# Side-chain substitutions in a minibinder against a soybean cytochrome b5 domain protein

The starting design was a helical minibinder of 75 residues, modelled with its second and third helices lying against a cytochrome b5 heme-binding domain-containing protein from Glycine subgen. Soja. All structures and binding effects described here were predicted by computation, and none was measured.

Target sequence: MVASCVKGGGHVYDVSIEKSFYSLGGPYAMFAGKDASRALAKMSKNDDDISPSLDDLSDKEIDILNDWENKFQAKYPVVARVLN

Starting binder sequence: SEKAIIEGIKELRQEFRNLLEEQKKKVKTKAQREIVFNIEPILHEVPEGDPNPLLTLNALRRFKEKIEEKIKAAQ

On binder helix 2, Phe37 rested on target Pro27, while Pro41 faced target Phe21, Pro27, Tyr28 and Trp68. Binder Glu34 and Asn38 formed hydrogen bonds to the backbone of the target loop carrying Met43 and Lys45. On helix 3, Phe63 lay against target Met43, Asp67 and Trp68, and binder Arg62 and Lys66 formed salt bridges with target Asp67 and Glu61, respectively.

## Helix 2 and the target loops

The first variant, Phe37His, was predicted to destabilize the complex greatly. It replaced the hydrophobic ring on target Pro27 with a smaller, more polar one, and the binder could no longer be placed reliably. Histidine may have been a poor partner for this nonpolar surface. The starting design remained the running best.

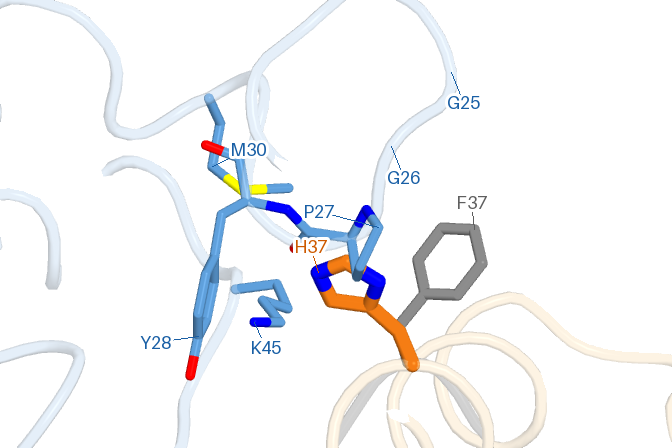
Phe37His is overlaid on the earlier pose near target Pro27, Tyr28, Met30 and Lys45, with the old side chain gray, the new one orange and target residues blue. Each close-up shows one of several predicted models, with close polar atoms joined by dashes; the description keeps to bonds found in a majority of the models.

Ile5Val/Arg33Glu was expected to help, and it became the running best. Position 5, in helix 1, had no lasting contact with the target as either residue. Arg33 had none either, but Glu33 formed a salt bridge with target Lys45. Nearby, binder Glu34 gained contact with target Ser44, and binder Phe37 shifted from target Pro27 to Tyr28, adding a hydrogen bond through its own backbone. Binder Pro41 lost touch with target Phe21 and Pro27. Reversing a positive charge near a lysine was a plausible source of the gain, although neither substitution was tested alone. Both were carried forward.

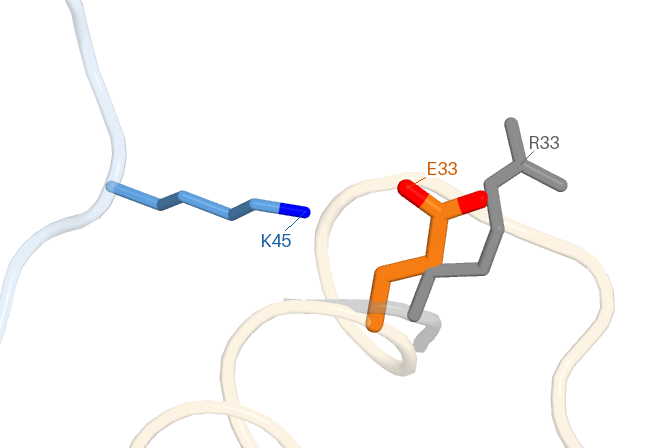
Arg33Glu is shown beside target Lys45.

## Helix 3 and the target helix around Asp67

Ala59Lys/Arg62Asn was expected to hurt badly. Both original residues had faced target Asp67, the alanine through close packing and the arginine through a salt bridge, with further contact to target Asp63. No dependable binding arrangement emerged. Lysine may have crowded the site, and the short, neutral asparagine could not preserve an ion pair, but the two effects could not be separated.

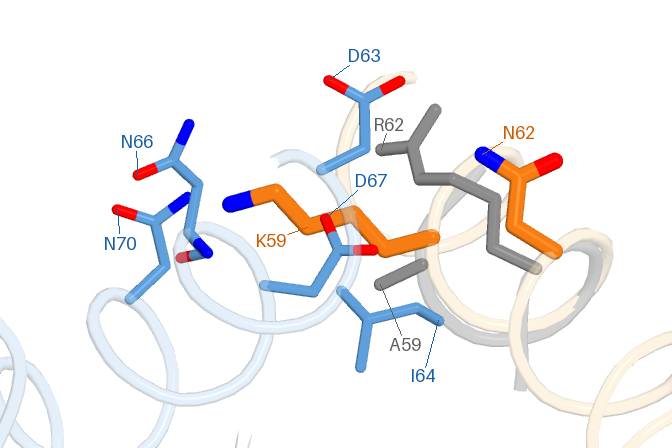
Ala59Lys/Arg62Asn is superimposed on the earlier pose, facing target Asp63, Asp67 and Asn70.

On its own, Phe63Ile was predicted to destabilize the complex. In the running best, the phenylalanine spanned target Met43, Ile64, Asp67, Trp68 and Lys71, whereas isoleucine reached only Asp67 and Trp68. Helix 2 was affected too: Pro41 lost contact with target Trp68, and the backbone of Ile42 lost its hydrogen bond to target Lys71. Hydrophobic character alone seemed insufficient without the reach of the flat ring.

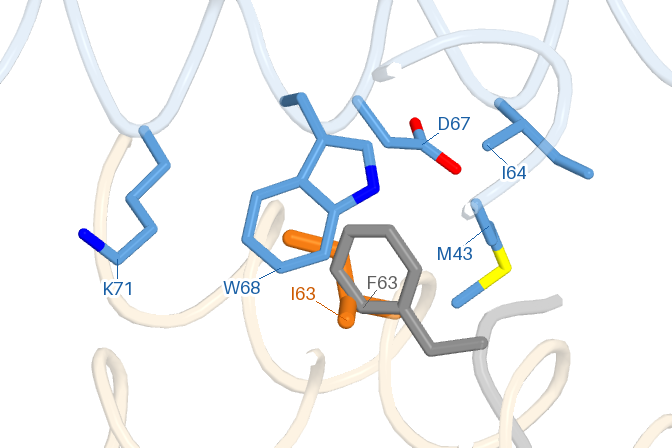
Phe63Ile appears among target Met43, Ile64, Asp67, Trp68 and Lys71.

## Helices 2 and 3 around target Met43 and Trp68

A large destabilization was predicted for Ile42Val/Lys66Phe. Binder Ile42 had leaned on target Trp68, while Lys66 had lain along target Met43 and paired with target Glu61. Valine shortened the first side chain, and phenylalanine put a rigid, uncharged ring in place of the second. With no trustworthy model of the new interface, the cause stayed unresolved.

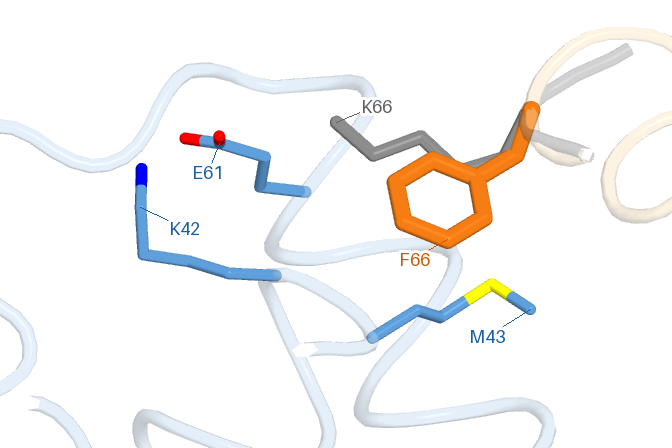
Lys66Phe is laid onto the earlier pose beside target Lys42, Met43 and Glu61.

Glu45Gln/Lys66Asp was also expected to hurt severely, and its position on the target was uncertain. Binder Glu45 had only grazed target Lys75. Aspartate at 66 would bring a negative charge toward target Glu61, the lysine's former partner, so repulsion was a reasonable inference, though Gln45 may have contributed.

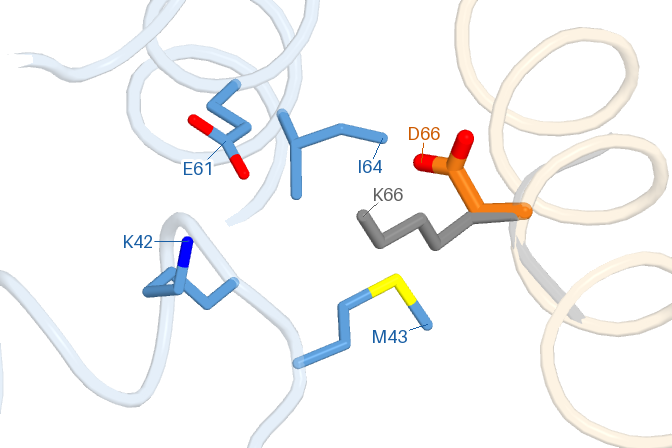
Lys66Asp is overlaid on the earlier pose with target Lys42, Met43, Glu61 and Ile64.

Phe37Leu/Phe63Tyr was predicted to destabilize the complex strongly. In the running best, binder Phe37 touched target Tyr28, Met30, Phe31 and Lys45, a broad surface that leucine might cover less well. Tyrosine at 63 added a hydroxyl near target Met43, Ile64 and Trp68, where burial without a hydrogen-bond partner could be costly. The modelling gave no convincing placement to distinguish these explanations.

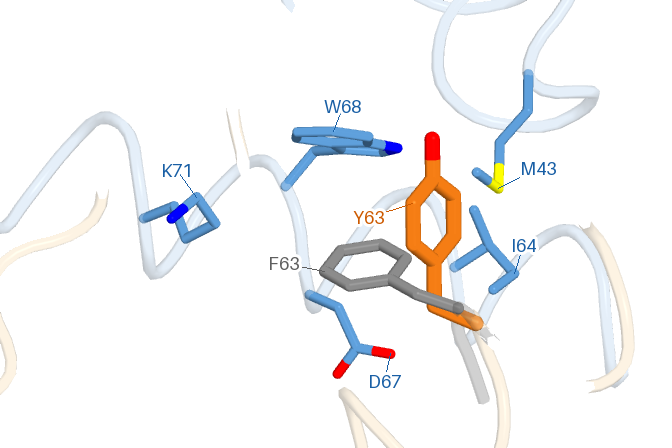
Phe63Tyr is set on the earlier pose among target Met43, Ile64, Asp67, Trp68 and Lys71.

With Phe37Ser/Asn38Asp, the complex was again predicted to be far less stable, and no clear binding mode remained. Serine removed the ring that had covered target Tyr28 and its neighbours. Binder Asn38 had hydrogen-bonded to the backbone of target Met43, and aspartate lacks the amide donor that probably made this possible. Either loss could have mattered.

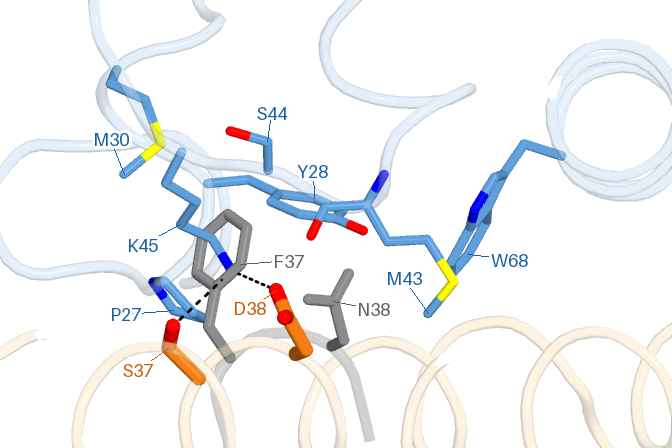
Phe37Ser/Asn38Asp is shown with target Tyr28, Met30, Met43 and Lys45.

Leu55Arg/Phe63Val was expected to hurt greatly. Binder Leu55, on helix 3, had rested against target Asn70, and arginine brought added length and charge there. Valine at 63 was smaller still than the isoleucine tried earlier, so lost packing was a likely contributor, although the new contacts could not be modelled reliably.

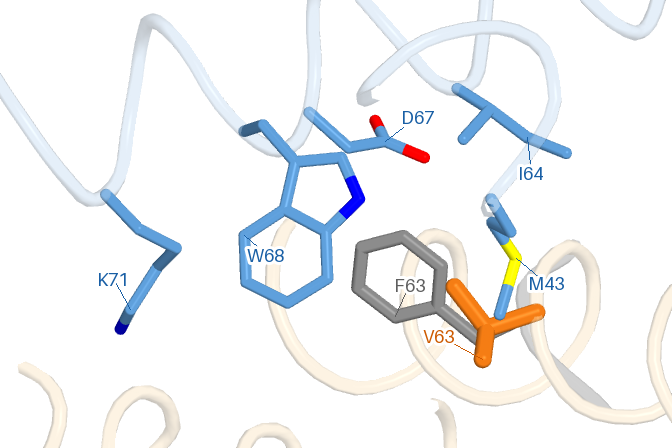
Phe63Val is drawn with target Met43, Ile64, Asp67, Trp68 and Lys71.

## The sites facing target Phe21 and Asp67

His44Ile/Ala59Tyr was predicted to destabilize the complex sharply. On helix 2, a branched aliphatic side chain replaced the histidine ring against target Phe21. On helix 3, a large ring replaced the methyl group against target Asp67. The binder found no well-defined position, and this pair alone could not show which change was responsible.

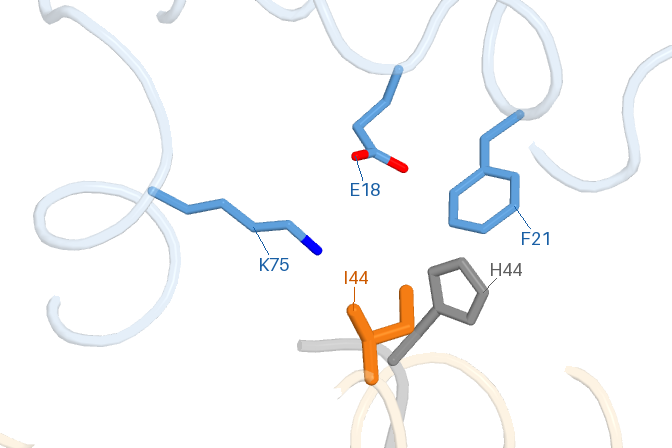
His44Ile is superimposed on the earlier pose near target Glu18, Phe21 and Lys75.

Tested alone, Ala59Tyr was still expected to hurt badly. Tyrosine kept the contact with target Asp67, reached target Asn70 and Lys71, and hydrogen-bonded to Asn70, so the contacts did not explain the loss. One possibility, consistent with the earlier lysine variant, was that a small residue here let the helices sit close together. Tyr59 was enough to account for the preceding result, leaving the effect of Ile44 unknown.

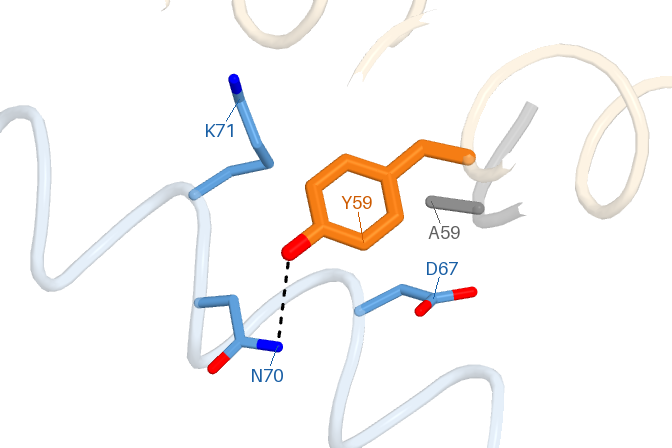
Ala59Tyr is shown facing target Asp67, Asn70 and Lys71.

## Helix 2 near target Tyr28

Pro41Phe was predicted to stabilize the complex greatly and became the running best. Proline had touched target Tyr28 and Trp68. Phenylalanine kept both and extended to target Phe31, Leu40 and Phe72, apparently filling a hydrophobic, largely aromatic pocket. Removing proline also restored a backbone NH, which may have favored the helix.

Elsewhere, binder Ile42 gained contact with target Met43, and binder His44 packed against target Glu18 and hydrogen-bonded to it. The salt bridge from binder Glu33 disappeared, as did the backbone hydrogen bonds from binder Phe37 and Ile42, but the gains seemed to outweigh these losses. Phe41 was carried forward with Val5 and Glu33.

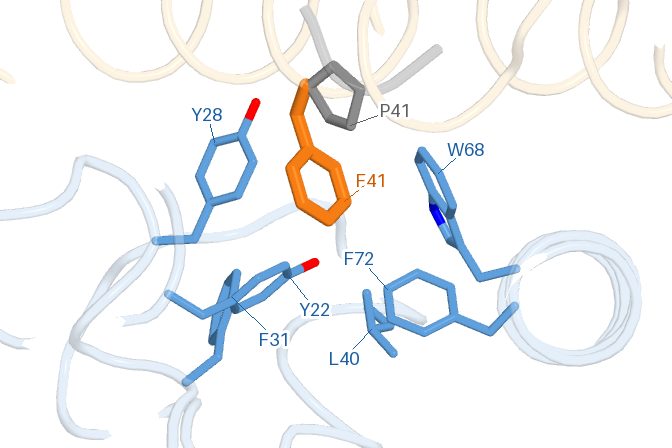
Pro41Phe appears among target Tyr28, Phe31, Leu40, Trp68 and Phe72.

Glu40Ala left predicted stability about the same and was not kept. Both side chains merely brushed target Tyr28, suggesting a peripheral position. A new hydrogen bond from binder His44 to that tyrosine brought no clear benefit.

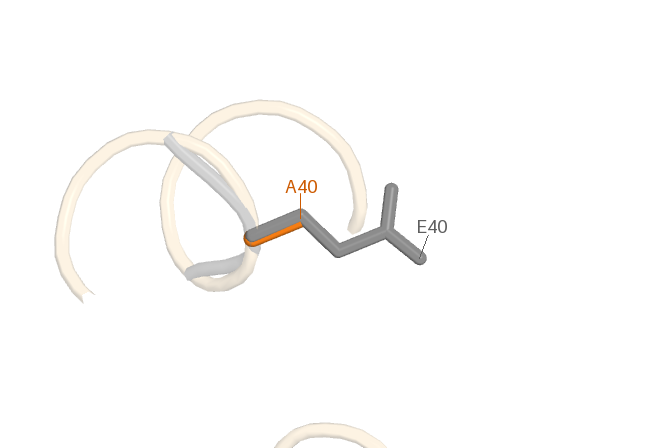
Glu40Ala is shown with no target residue near enough to draw.

## Side chains facing target Asp67, Trp68 and Glu61

Arg62Lys was expected neither to help nor to hurt, so the running best stood. Lysine preserved the salt bridge to target Asp67, suggesting that either long, positive side chain could serve.

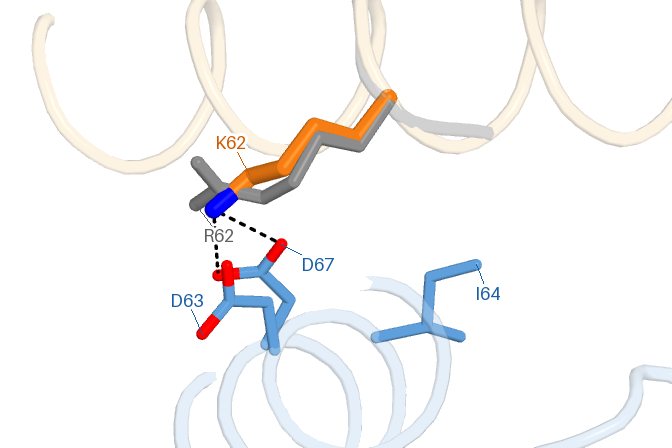
Arg62Lys is drawn beside target Asp63, Ile64 and Asp67.

Glu40Arg/Ile42Ser made little difference to predicted stability and was not adopted. Arg40 stayed at the fringe of target Tyr28, while Ser42 only skimmed target Met43 and Trp68, where isoleucine had packed. Binder Val46 also lost contact with target Trp68, and binder His44 gained a hydrogen bond to target Tyr28. With Phe41 present, bulk at 42 appeared dispensable, unless the other changes compensated.

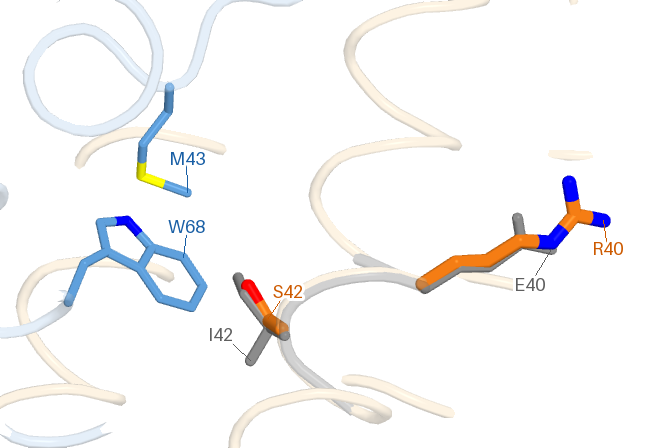
Glu40Arg/Ile42Ser is shown with target Met43 and Trp68.

For Glu40Val/Lys66Asn, predicted stability was essentially unchanged, and neither substitution was retained. Val40, like glutamate, scarcely met target Tyr28. Asn66 stayed against target Met43 and Ile64 but gave up the contact with Lys42 and the salt bridge to Glu61. Binder Lys70 lost its hydrogen bond to the target Met43 backbone, while binder His44 again gained one to target Tyr28. The ion pair at 66 therefore seemed unnecessary in this background.

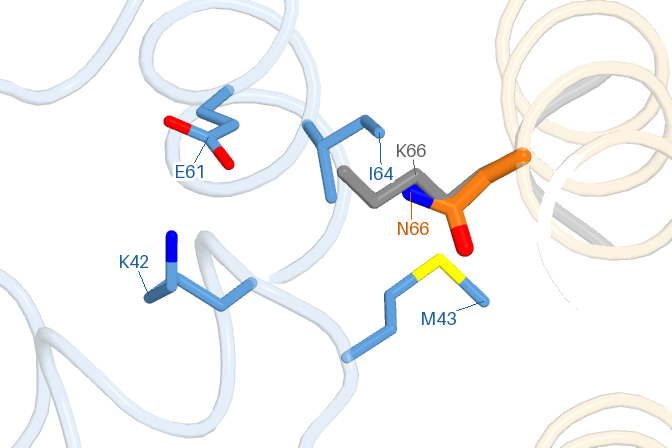
Lys66Asn appears beside target Lys42, Met43, Glu61 and Ile64.

## The whole interface

The best design overall carried Ile5Val/Arg33Glu/Pro41Phe. It was predicted to form a far more stable complex than the starting design, with a confidently modelled interface.

Final binder sequence: SEKAVIEGIKELRQEFRNLLEEQKKKVKTKAQEEIVFNIEFILHEVPEGDPNPLLTLNALRRFKEKIEEKIKAAQ

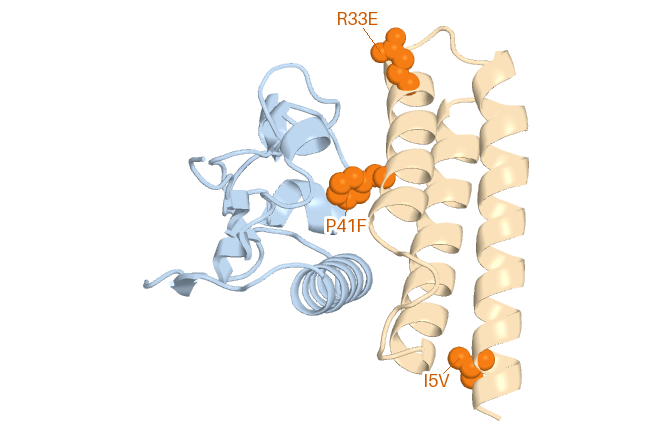
The final complex is shown with the target pale blue, the binder pale orange and the Ile5Val/Arg33Glu/Pro41Phe side chains as orange spheres.

The predictions favored a binder built around phenylalanines: Phe41 in the pocket lined by target Phe31, Leu40, Trp68 and Phe72, Phe37 across target Tyr28 and Met30, and Phe63 against target Met43, Ile64 and Trp68. Single substitutions supported each of these, as well as a small residue at binder position 59. Evidence was less direct for binder Asn38 bonding to the target loop, a positive residue at 62 opposite target Asp67, and glutamate at 33.

Once Phe41 was present, the predictions tolerated varied residues at binder position 40 and, in paired changes, serine at 42 or asparagine at 66. They disfavored smaller or more polar replacements at 37 and 63, bulk at 59, and the pairs containing aspartate or phenylalanine at 66. Above all, they favored filling the target's aromatic pocket while preserving the close fit of helix 3.